The starting design is a nanobody of 126 residues, and it has no well-defined position on its target, 7,8-dihydroneopterin aldolase from Sulfurivirga. Everything said here about structures and binding comes from computed predictions, not from measurement.

Target sequence: MQAQTPMDRIFIEQLEVKCIIGILPWEKQVPQPLRFDIELLLPLRAAGEENDLSKTVDYAEVAQRIESLLSTPHELIETVAEKVCHALLSTYPAVQQVHLRVHKPAAVQAARSVGVEIWRGR

Starting nanobody: QVQLQESGGGLVQAGGSLTLSCAVSGLTYGALASGWFRQAPGKEREFVAAIYRNLGGTYYTDSVKGRFTISRDNAKNTVFLQMNSLKPEDTAVYYCAAVTYDSGSYLSARNAKEYWGQGTQVTVSS

Backbone model:
């Protein structure tokens, strides 16, 4: 019989990052948005009970790290997704799993957005 | 037949303002993105500003942030670049550009088409 209690998580919704992404000549010259939905699965009880920032993850720092990763050009959003998950797991040892959706809202004229969704863990 | 026609260029003193316009015709389905590029003498063409149709927003090269504003009038199918606080280093030929996908039976990123105007000269005197 498995427990049904989900693990605690920090979430960031629709983080917008201006970046060079894609294979088209226009895309290699003109910034466009990627948007990220991020969930970091880690225990949060101790941080909350002790009011202790050292026992959680700074979501503003997470956003800054993603912006830094995207300061160089990329072609595939699949590659961006892998790099982001790898960086977050490497940087934050307490994080057990990253759930990431990467949206490329300007990619398909008829669609509101397209993207990839991945899970990566230890 | 898709055509982009720039207007509004000219000579202006440093600190002045200009508004560039780009009339877009022949696009049945509006552009996915539109933008402005510029090319100064002896330099490569560089990105200046872009506006995306969907939830993509507006984007600017760092040297023009806070001074230039890109906008679009969908009813007139026209893209604008408002240029304020102009500097001599803004002197260049400014090109309007647009990108869309081919409207054929199947969507494909390989069928994206880029359209360019002929350019309009902006000269900023010191």
């Amino acid at each position: 019989m498995q427990a049904q209690t989900p693990m605690d998580r920090i979430f960031i919704e629709q983080l917008e990052v201006k970046c060079i992404i894609g294979i088209l000549p226009w895309e290699k010259q003109v910034p466009q948005p990627l948007r990220f939905d991020i969930e970091l699965l880690l225990p949060l009880r101790a941080a909350g009970e002790e009011n202790d920032l050292s026992k959680t993850v700074d979501y503003a720092e997470v956003a800054q790290r993603i912006e830094s990763l995207l300061s160089t050009p990329h072609e595939l959003i699949e590659t961006v997704a892998e790099k982001v998950c790898h960086a977050l797991l490497s940087t934050y040892p307490a994080v057990q799993q990253v759930h990431l959706r990467v949206h490329k809202p300007a990619a398909v004229q008829a669609a509101r957005s397209v993207g990839v969704e991945i899970w990566r863990g230890r | 037949q898709v055509q982009l026609q720039e207007s509004g260029g000219g000579l202006v003193q440093a600190g002045g303002s200009l508004t560039l316009s780009c009339a877009v015709s022949g696009l049945t389905y509006g552009a996915l993105a539109s933008g402005w590029f510029r090319q100064a003498p002896g330099k490569e063409r560089e990105f200046v500003a872009a506006i995306y149709r969907n939830l993509g927003g507006t984007y600017y090269t760092d040297s023009v942030k806070g001074r230039f504003t890109i906008s679009r009038d969908n009813a007139k199918n026209t893209v604008f670049l408002q240029m304020n606080s102009l500097k001599p280093e803004d002197t260049a030929v400014y090109y309007c550009a647009a990108v869309t996908y081919d409207s054929g039976s199947y969507l494909s990123a390989r069928n994206a088409k880029e359209y360019w105007g002929q350019g309009t000269q902006v000269t900023v005197s010191s």

Residues are numbered sequentially along each chain, not by an antibody scheme. Every edit is made to the nanobody, and each design is compared with the baseline, the best design up to that point.

## Design 1: Positions 99 and 114

Is the design with V99→A and E114→L, both in CDR3, predicted to bind less well than the baseline?

Result: Yes, less well. One edit shortens a hydrophobic side chain and the other replaces a charge with a hydrocarbon. Neither design settles into a reliable pose, so no contacts explain the decline.

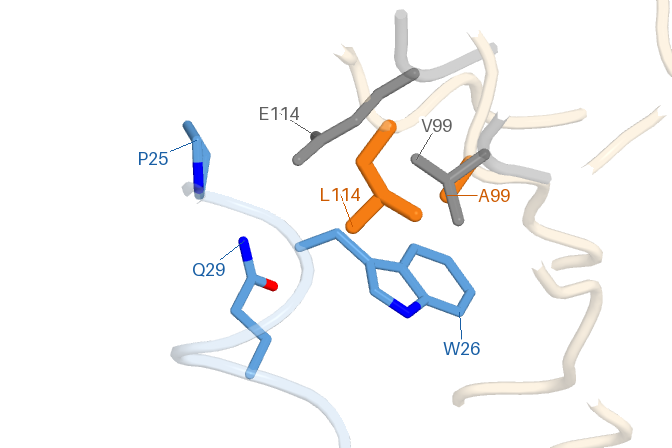
V99→A and E114→L with target P25, W26 and Q29, showing old side chains in gray, new ones in orange and target residues in blue. The close-ups each come from a single predicted structure, whose polar contacts are dashed; some don't hold up in repeat predictions, and the text doesn't count them.

## Design 2: Position 97

What would you expect from A97→L, at the start of CDR3?

Result: Expect weaker binding, likely. Leucine needs more room than alanine and might crowd the base of the loop. That is only a guess, since the nanobody's placement remains uncertain.

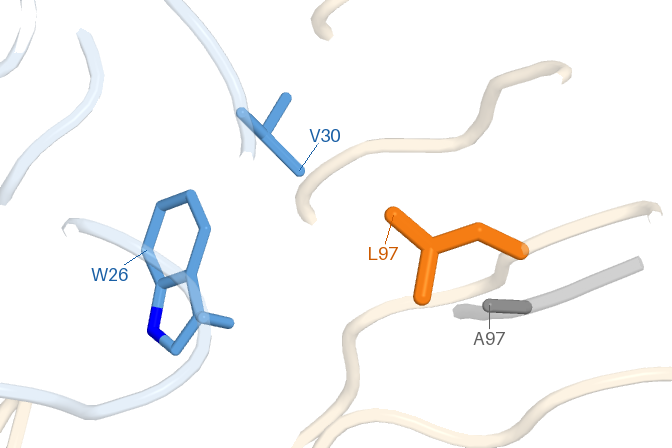
A97→L with target W26 and V30.

## Design 3: Position 30

Does G30→P in CDR1 give better predicted affinity than the baseline has?

Result: No, about equal affinity. Proline restricts a backbone that glycine leaves flexible, but no clear binding position emerges. The starting design remains the baseline.

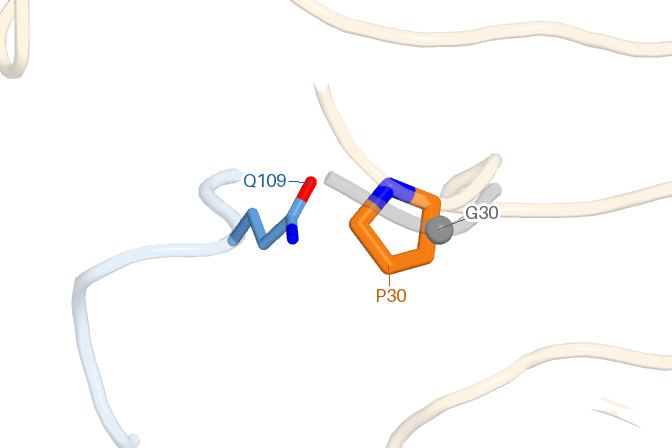
G30→P with target Q109.

## Design 4: Positions 32 and 53

Do L32→S in CDR1 and R53→L in CDR2 together favour or disfavour predicted binding?

Result: They do neither. CDR1 becomes more polar and CDR2 loses a positive charge, yet the pose stays unresolved. Neither edit is kept.

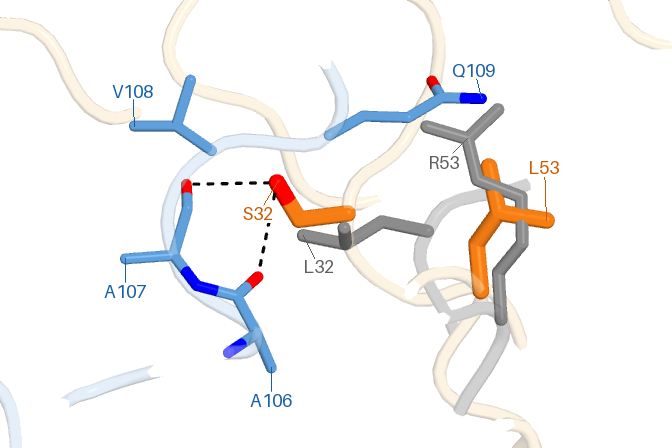
L32→S and R53→L with target A106, A107, V108 and Q109.

## Design 5: Position 59

Does Y59→V in CDR2 improve modelled binding?

Result: Yes. The nanobody now takes up a definite pose, with its V59 resting against the target's K18 and P31. A compact hydrophobic side chain plausibly suits the proline ring and the hydrocarbon stretch of the lysine, where tyrosine may be too bulky. This design becomes the baseline.

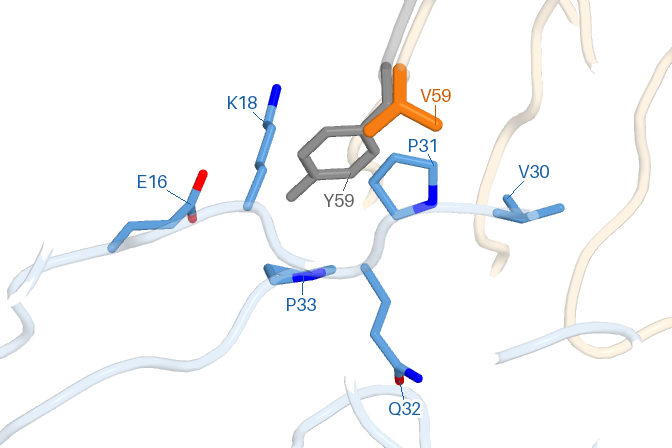
Y59→V with target K18, P31 and nearby residues.

## Design 6: Position 114

Is the E114→A design predicted to bind less well than the baseline?

Result: Yes, less well. In the baseline, CDR3's E114 forms a hydrogen bond with the backbone of target W26. Alanine's side chain cannot do this, and the pose becomes uncertain. The bond probably helps steady the interface at this stage.

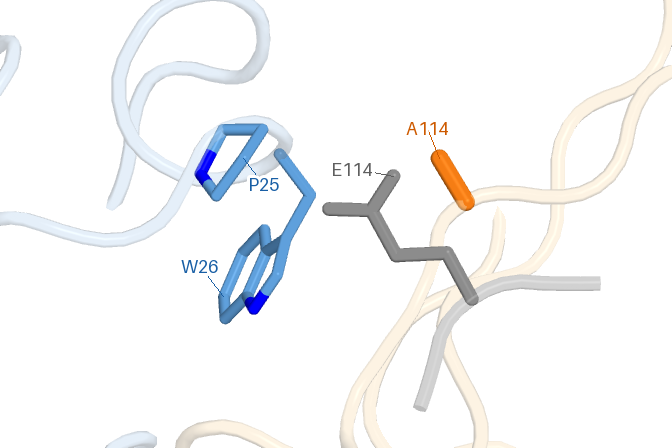
E114→A with target P25 and W26.

## Design 7: Positions 35 and 101

What would you expect from G35→R in CDR1 combined with Y101→F in CDR3?

Result: Expect much weaker binding, likely. The nanobody's G35 only grazes target W26, while its Y101 lies against target L24 and A107. After the edits there is no dependable pose. Phenylalanine keeps the ring and drops only a hydroxyl, so a long, charged arginine beside W26 looks the more disruptive change, but their effects cannot be separated.

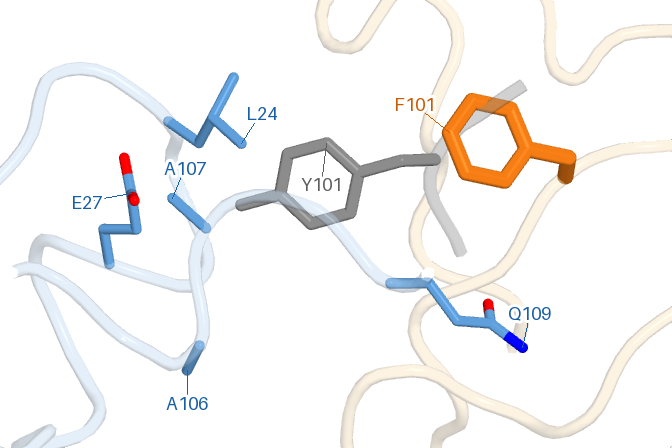
Y101→F, laid onto the earlier design's pose, with target L24, A107 and nearby residues.

## Design 8: Position 52

Does Y52→H in CDR2 give better predicted affinity than the baseline has?

Result: No, poorer affinity. The nanobody's Y52 hydrogen-bonds to the backbone of target P31 and packs against target Q32 and A106. With histidine the pose is no longer clear. The shorter, more polar side chain probably cannot provide both the reach and the packing surface of tyrosine.

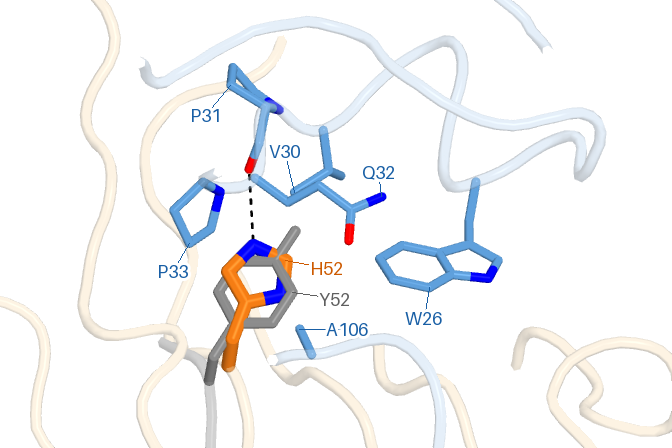
Y52→H with target P31, Q32, A106 and nearby residues.

## Design 9: Position 33

Does A33→W in CDR1 favour or disfavour predicted binding?

Result: It strongly favours binding. Alanine touches only target W26, whereas tryptophan covers both W26 and V30. The nanobody's L32 and Y52 also come to rest against W26, which suggests that the large ring completes a hydrophobic cluster around it.

Some contacts disappear: the nanobody's F37 leaves target W26, its A112 leaves target L24, and its E114 gives up the bond to the W26 backbone. That bond is evidently dispensable in this arrangement. The design becomes the baseline, carrying Y59→V and A33→W.

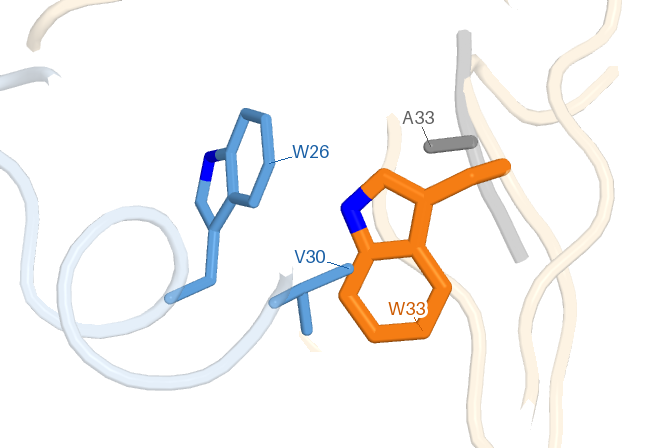
A33→W with target W26 and V30.

## Design 10: Positions 52 and 59

Do Y52→R and V59→I, both in CDR2, improve modelled binding?

Result: No, they make it far worse. The nanobody's Y52 had been packing against target W26, Q32 and A106 and bonding to the P31 backbone, with its V59 on target K18 and P31. The edited design has no settled pose. Isoleucine is a modest enlargement, while arginine replaces an aromatic ring with a flexible, charged chain. Given the histidine result, losing tyrosine is the likelier cause, though isoleucine may contribute.

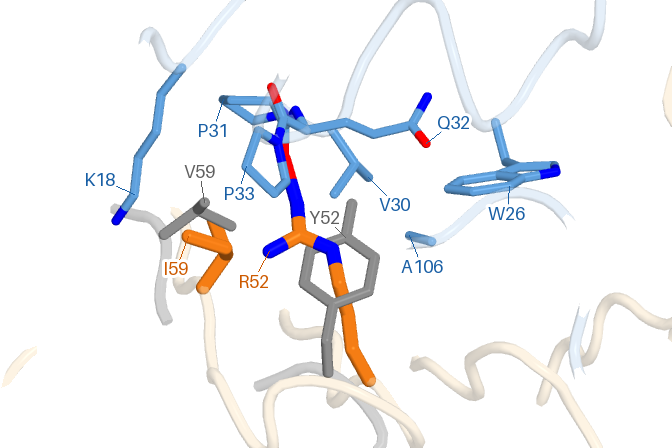
Y52→R and V59→I with target K18, W26, P31, Q32 and A106.

## Design 11: Positions 30 and 56

Is the design with G30→M in CDR1 and G56→A in CDR2 predicted to bind less well than the baseline?

Result: Yes, much less well. Methionine preserves position 30's backbone hydrogen bond to target Q109. At position 56, glycine's faint contact with target P33 and R35 gives way to alanine packing on P33 and A106. The nanobody's R53 also gains contact with target Q109. These contacts do not explain the drop, and neither edit can be blamed alone.

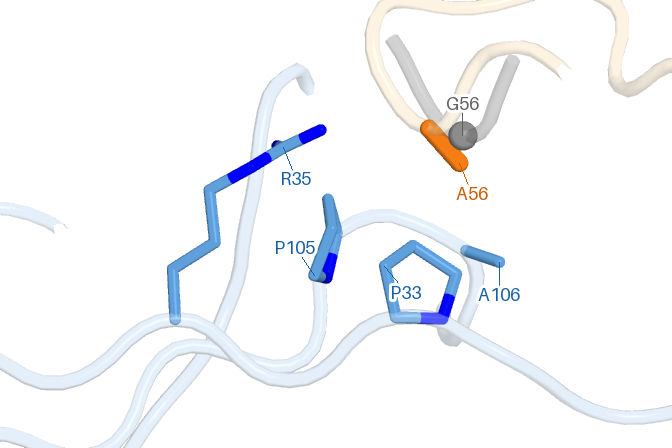
G56→A with target P33, R35, P105 and A106.

## Design 12: Positions 33 and 54

What would you expect from W33→Y in CDR1 together with N54→S in CDR2?

Result: Expect far weaker binding, likely. In the baseline, the nanobody's W33 covers target W26 and V30, and its N54 hydrogen-bonds to the backbone of target P105. Both replacements are smaller, and the pose loses definition. Tyrosine may fill the hydrophobic site less fully, serine may fall short of the backbone, or both.

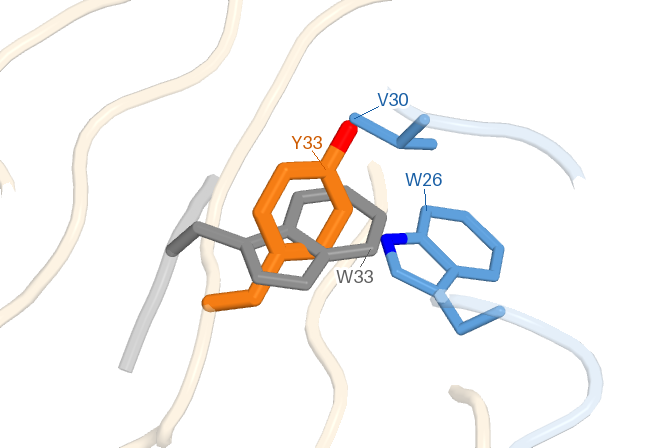
W33→Y with target W26 and V30.

## Design 13: Positions 55 and 56

Do L55→G and G56→I in CDR2 give better predicted affinity than the baseline has?

Result: Yes, better affinity. The nanobody's L55 had packed on target R112 and made a backbone hydrogen bond to target R35, which the new glycine merely brushes. Position 56, previously almost out of contact, takes over the backbone bond to R35, and its isoleucine nestles against target P33, P105 and A106. The nanobody's R53 also gains hydrogen bonds to the backbone of target P105, Q109 and A111.

In effect, the glycine and the bulky side chain trade places. Flexibility at 55 may let the loop present isoleucine to this nonpolar patch, but the credit belongs to the pair. Both edits join the baseline.

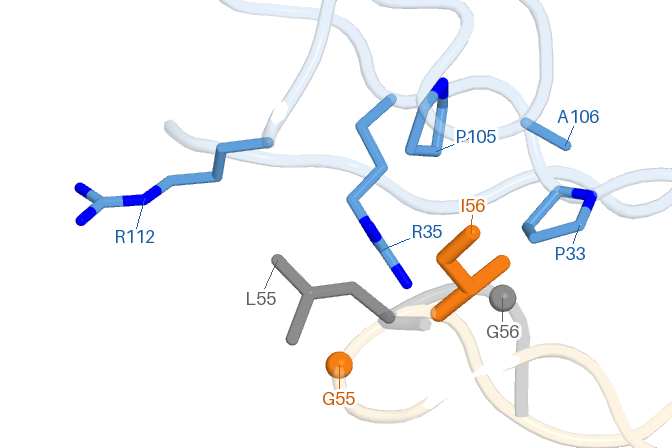
L55→G and G56→I with target P33, R35, P105, A106 and R112.

## Design 14: Position 32

Does L32→G in CDR1 favour or disfavour predicted binding?

Result: It disfavours binding. Leucine spans target W26, A106 and Q109, while glycine keeps only a slight touch on Q109. The nanobody's Y101 also loses its packing on target L24. Leucine seems to fill the space between the target's helix and loop, a role that need not have mattered in design 4, before there was a defined pose.

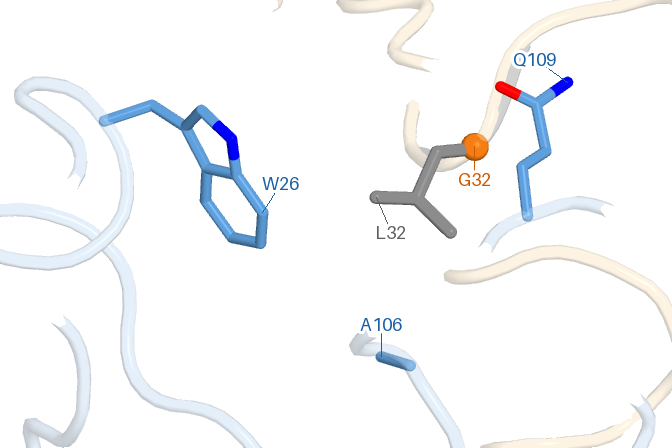
L32→G with target W26, A106 and Q109.

## Design 15: Position 106

Does Y106→W in CDR3 improve modelled binding?

Result: No, it is roughly neutral. Tyrosine lies against target V108 and A110, whereas tryptophan makes no consistent contact with the target. This packing therefore appears to contribute little. The baseline keeps tyrosine.

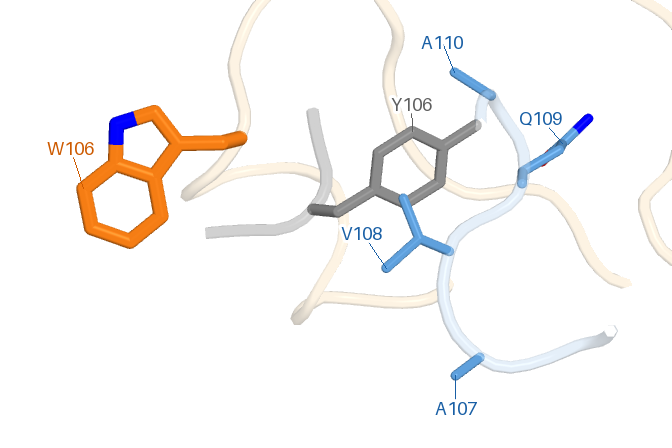
Y106→W with target V108, A110 and nearby residues.

## Design 16: Position 53

Is the design with R53→S in CDR2 predicted to bind less well than the baseline?

Result: No, about as well. Arginine hydrogen-bonds to the backbone of target P105, Q109 and A111, and serine holds no lasting target contact. The contacts alone do not explain the tie, though the cost of ordering arginine and stripping away its water may offset its bonds. The baseline keeps arginine.

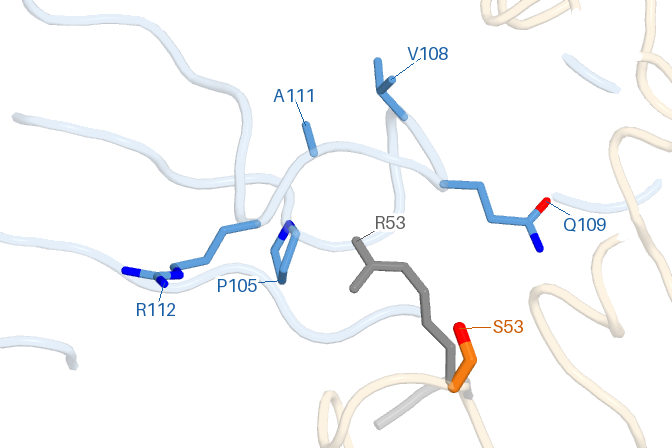
R53→S with target P105, Q109, A111 and nearby residues.

## The final design

The best design overall is design 13, carrying A33→W, L55→G, G56→I and Y59→V. It has a confidently modelled interface and is predicted to bind far better than the starting nanobody.

Final nanobody: QVQLQESGGGLVQAGGSLTLSCAVSGLTYGALWSGWFRQAPGKEREFVAAIYRNGIGTVYTDSVKGRFTISRDNAKNTVFLQMNSLKPEDTAVYYCAAVTYDSGSYLSARNAKEYWGQGTQVTVSS

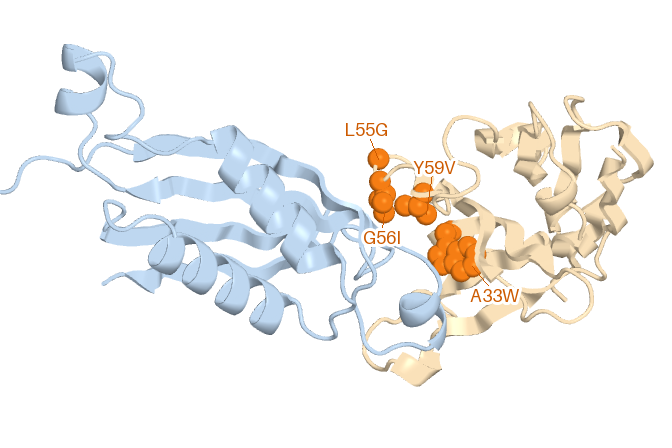
The whole final complex, with the target in pale blue, the nanobody in pale orange and side chains that differ from the start as orange spheres.

## What this target wants

The predictions favour hydrophobic cover for target W26 and V30. Tryptophan at nanobody position 33 gives the largest gain from a single edit, supported by leucine at 32 and by tyrosine at 52, which also bonds to the target's P31 backbone. The nanobody's V99 and framework residues F37 and F47 extend this surface.

In CDR2, they favour compact valine at 59 against target K18 and P31, and isoleucine at 56, paired with glycine at 55, against target P33, P105 and A106. Hydrogen bonds complete the modelled interface: the backbones of nanobody I56 and T58 meet target R35 and K18 respectively, while nanobody G30, T100 and Y101 engage target Q109.

The predictions argue against stripping the side chain from nanobody position 32 or replacing its Y52 with histidine. The pairs G35→R with Y101→F, Y52→R with V59→I, G30→M with G56→A, and W33→Y with N54→S are also best avoided, although individual blame is unresolved. Nanobody positions 53 and 106 tolerate the replacements tried despite losing their contacts, so well-fitted packing in the centre appears to matter more than simply adding contacts.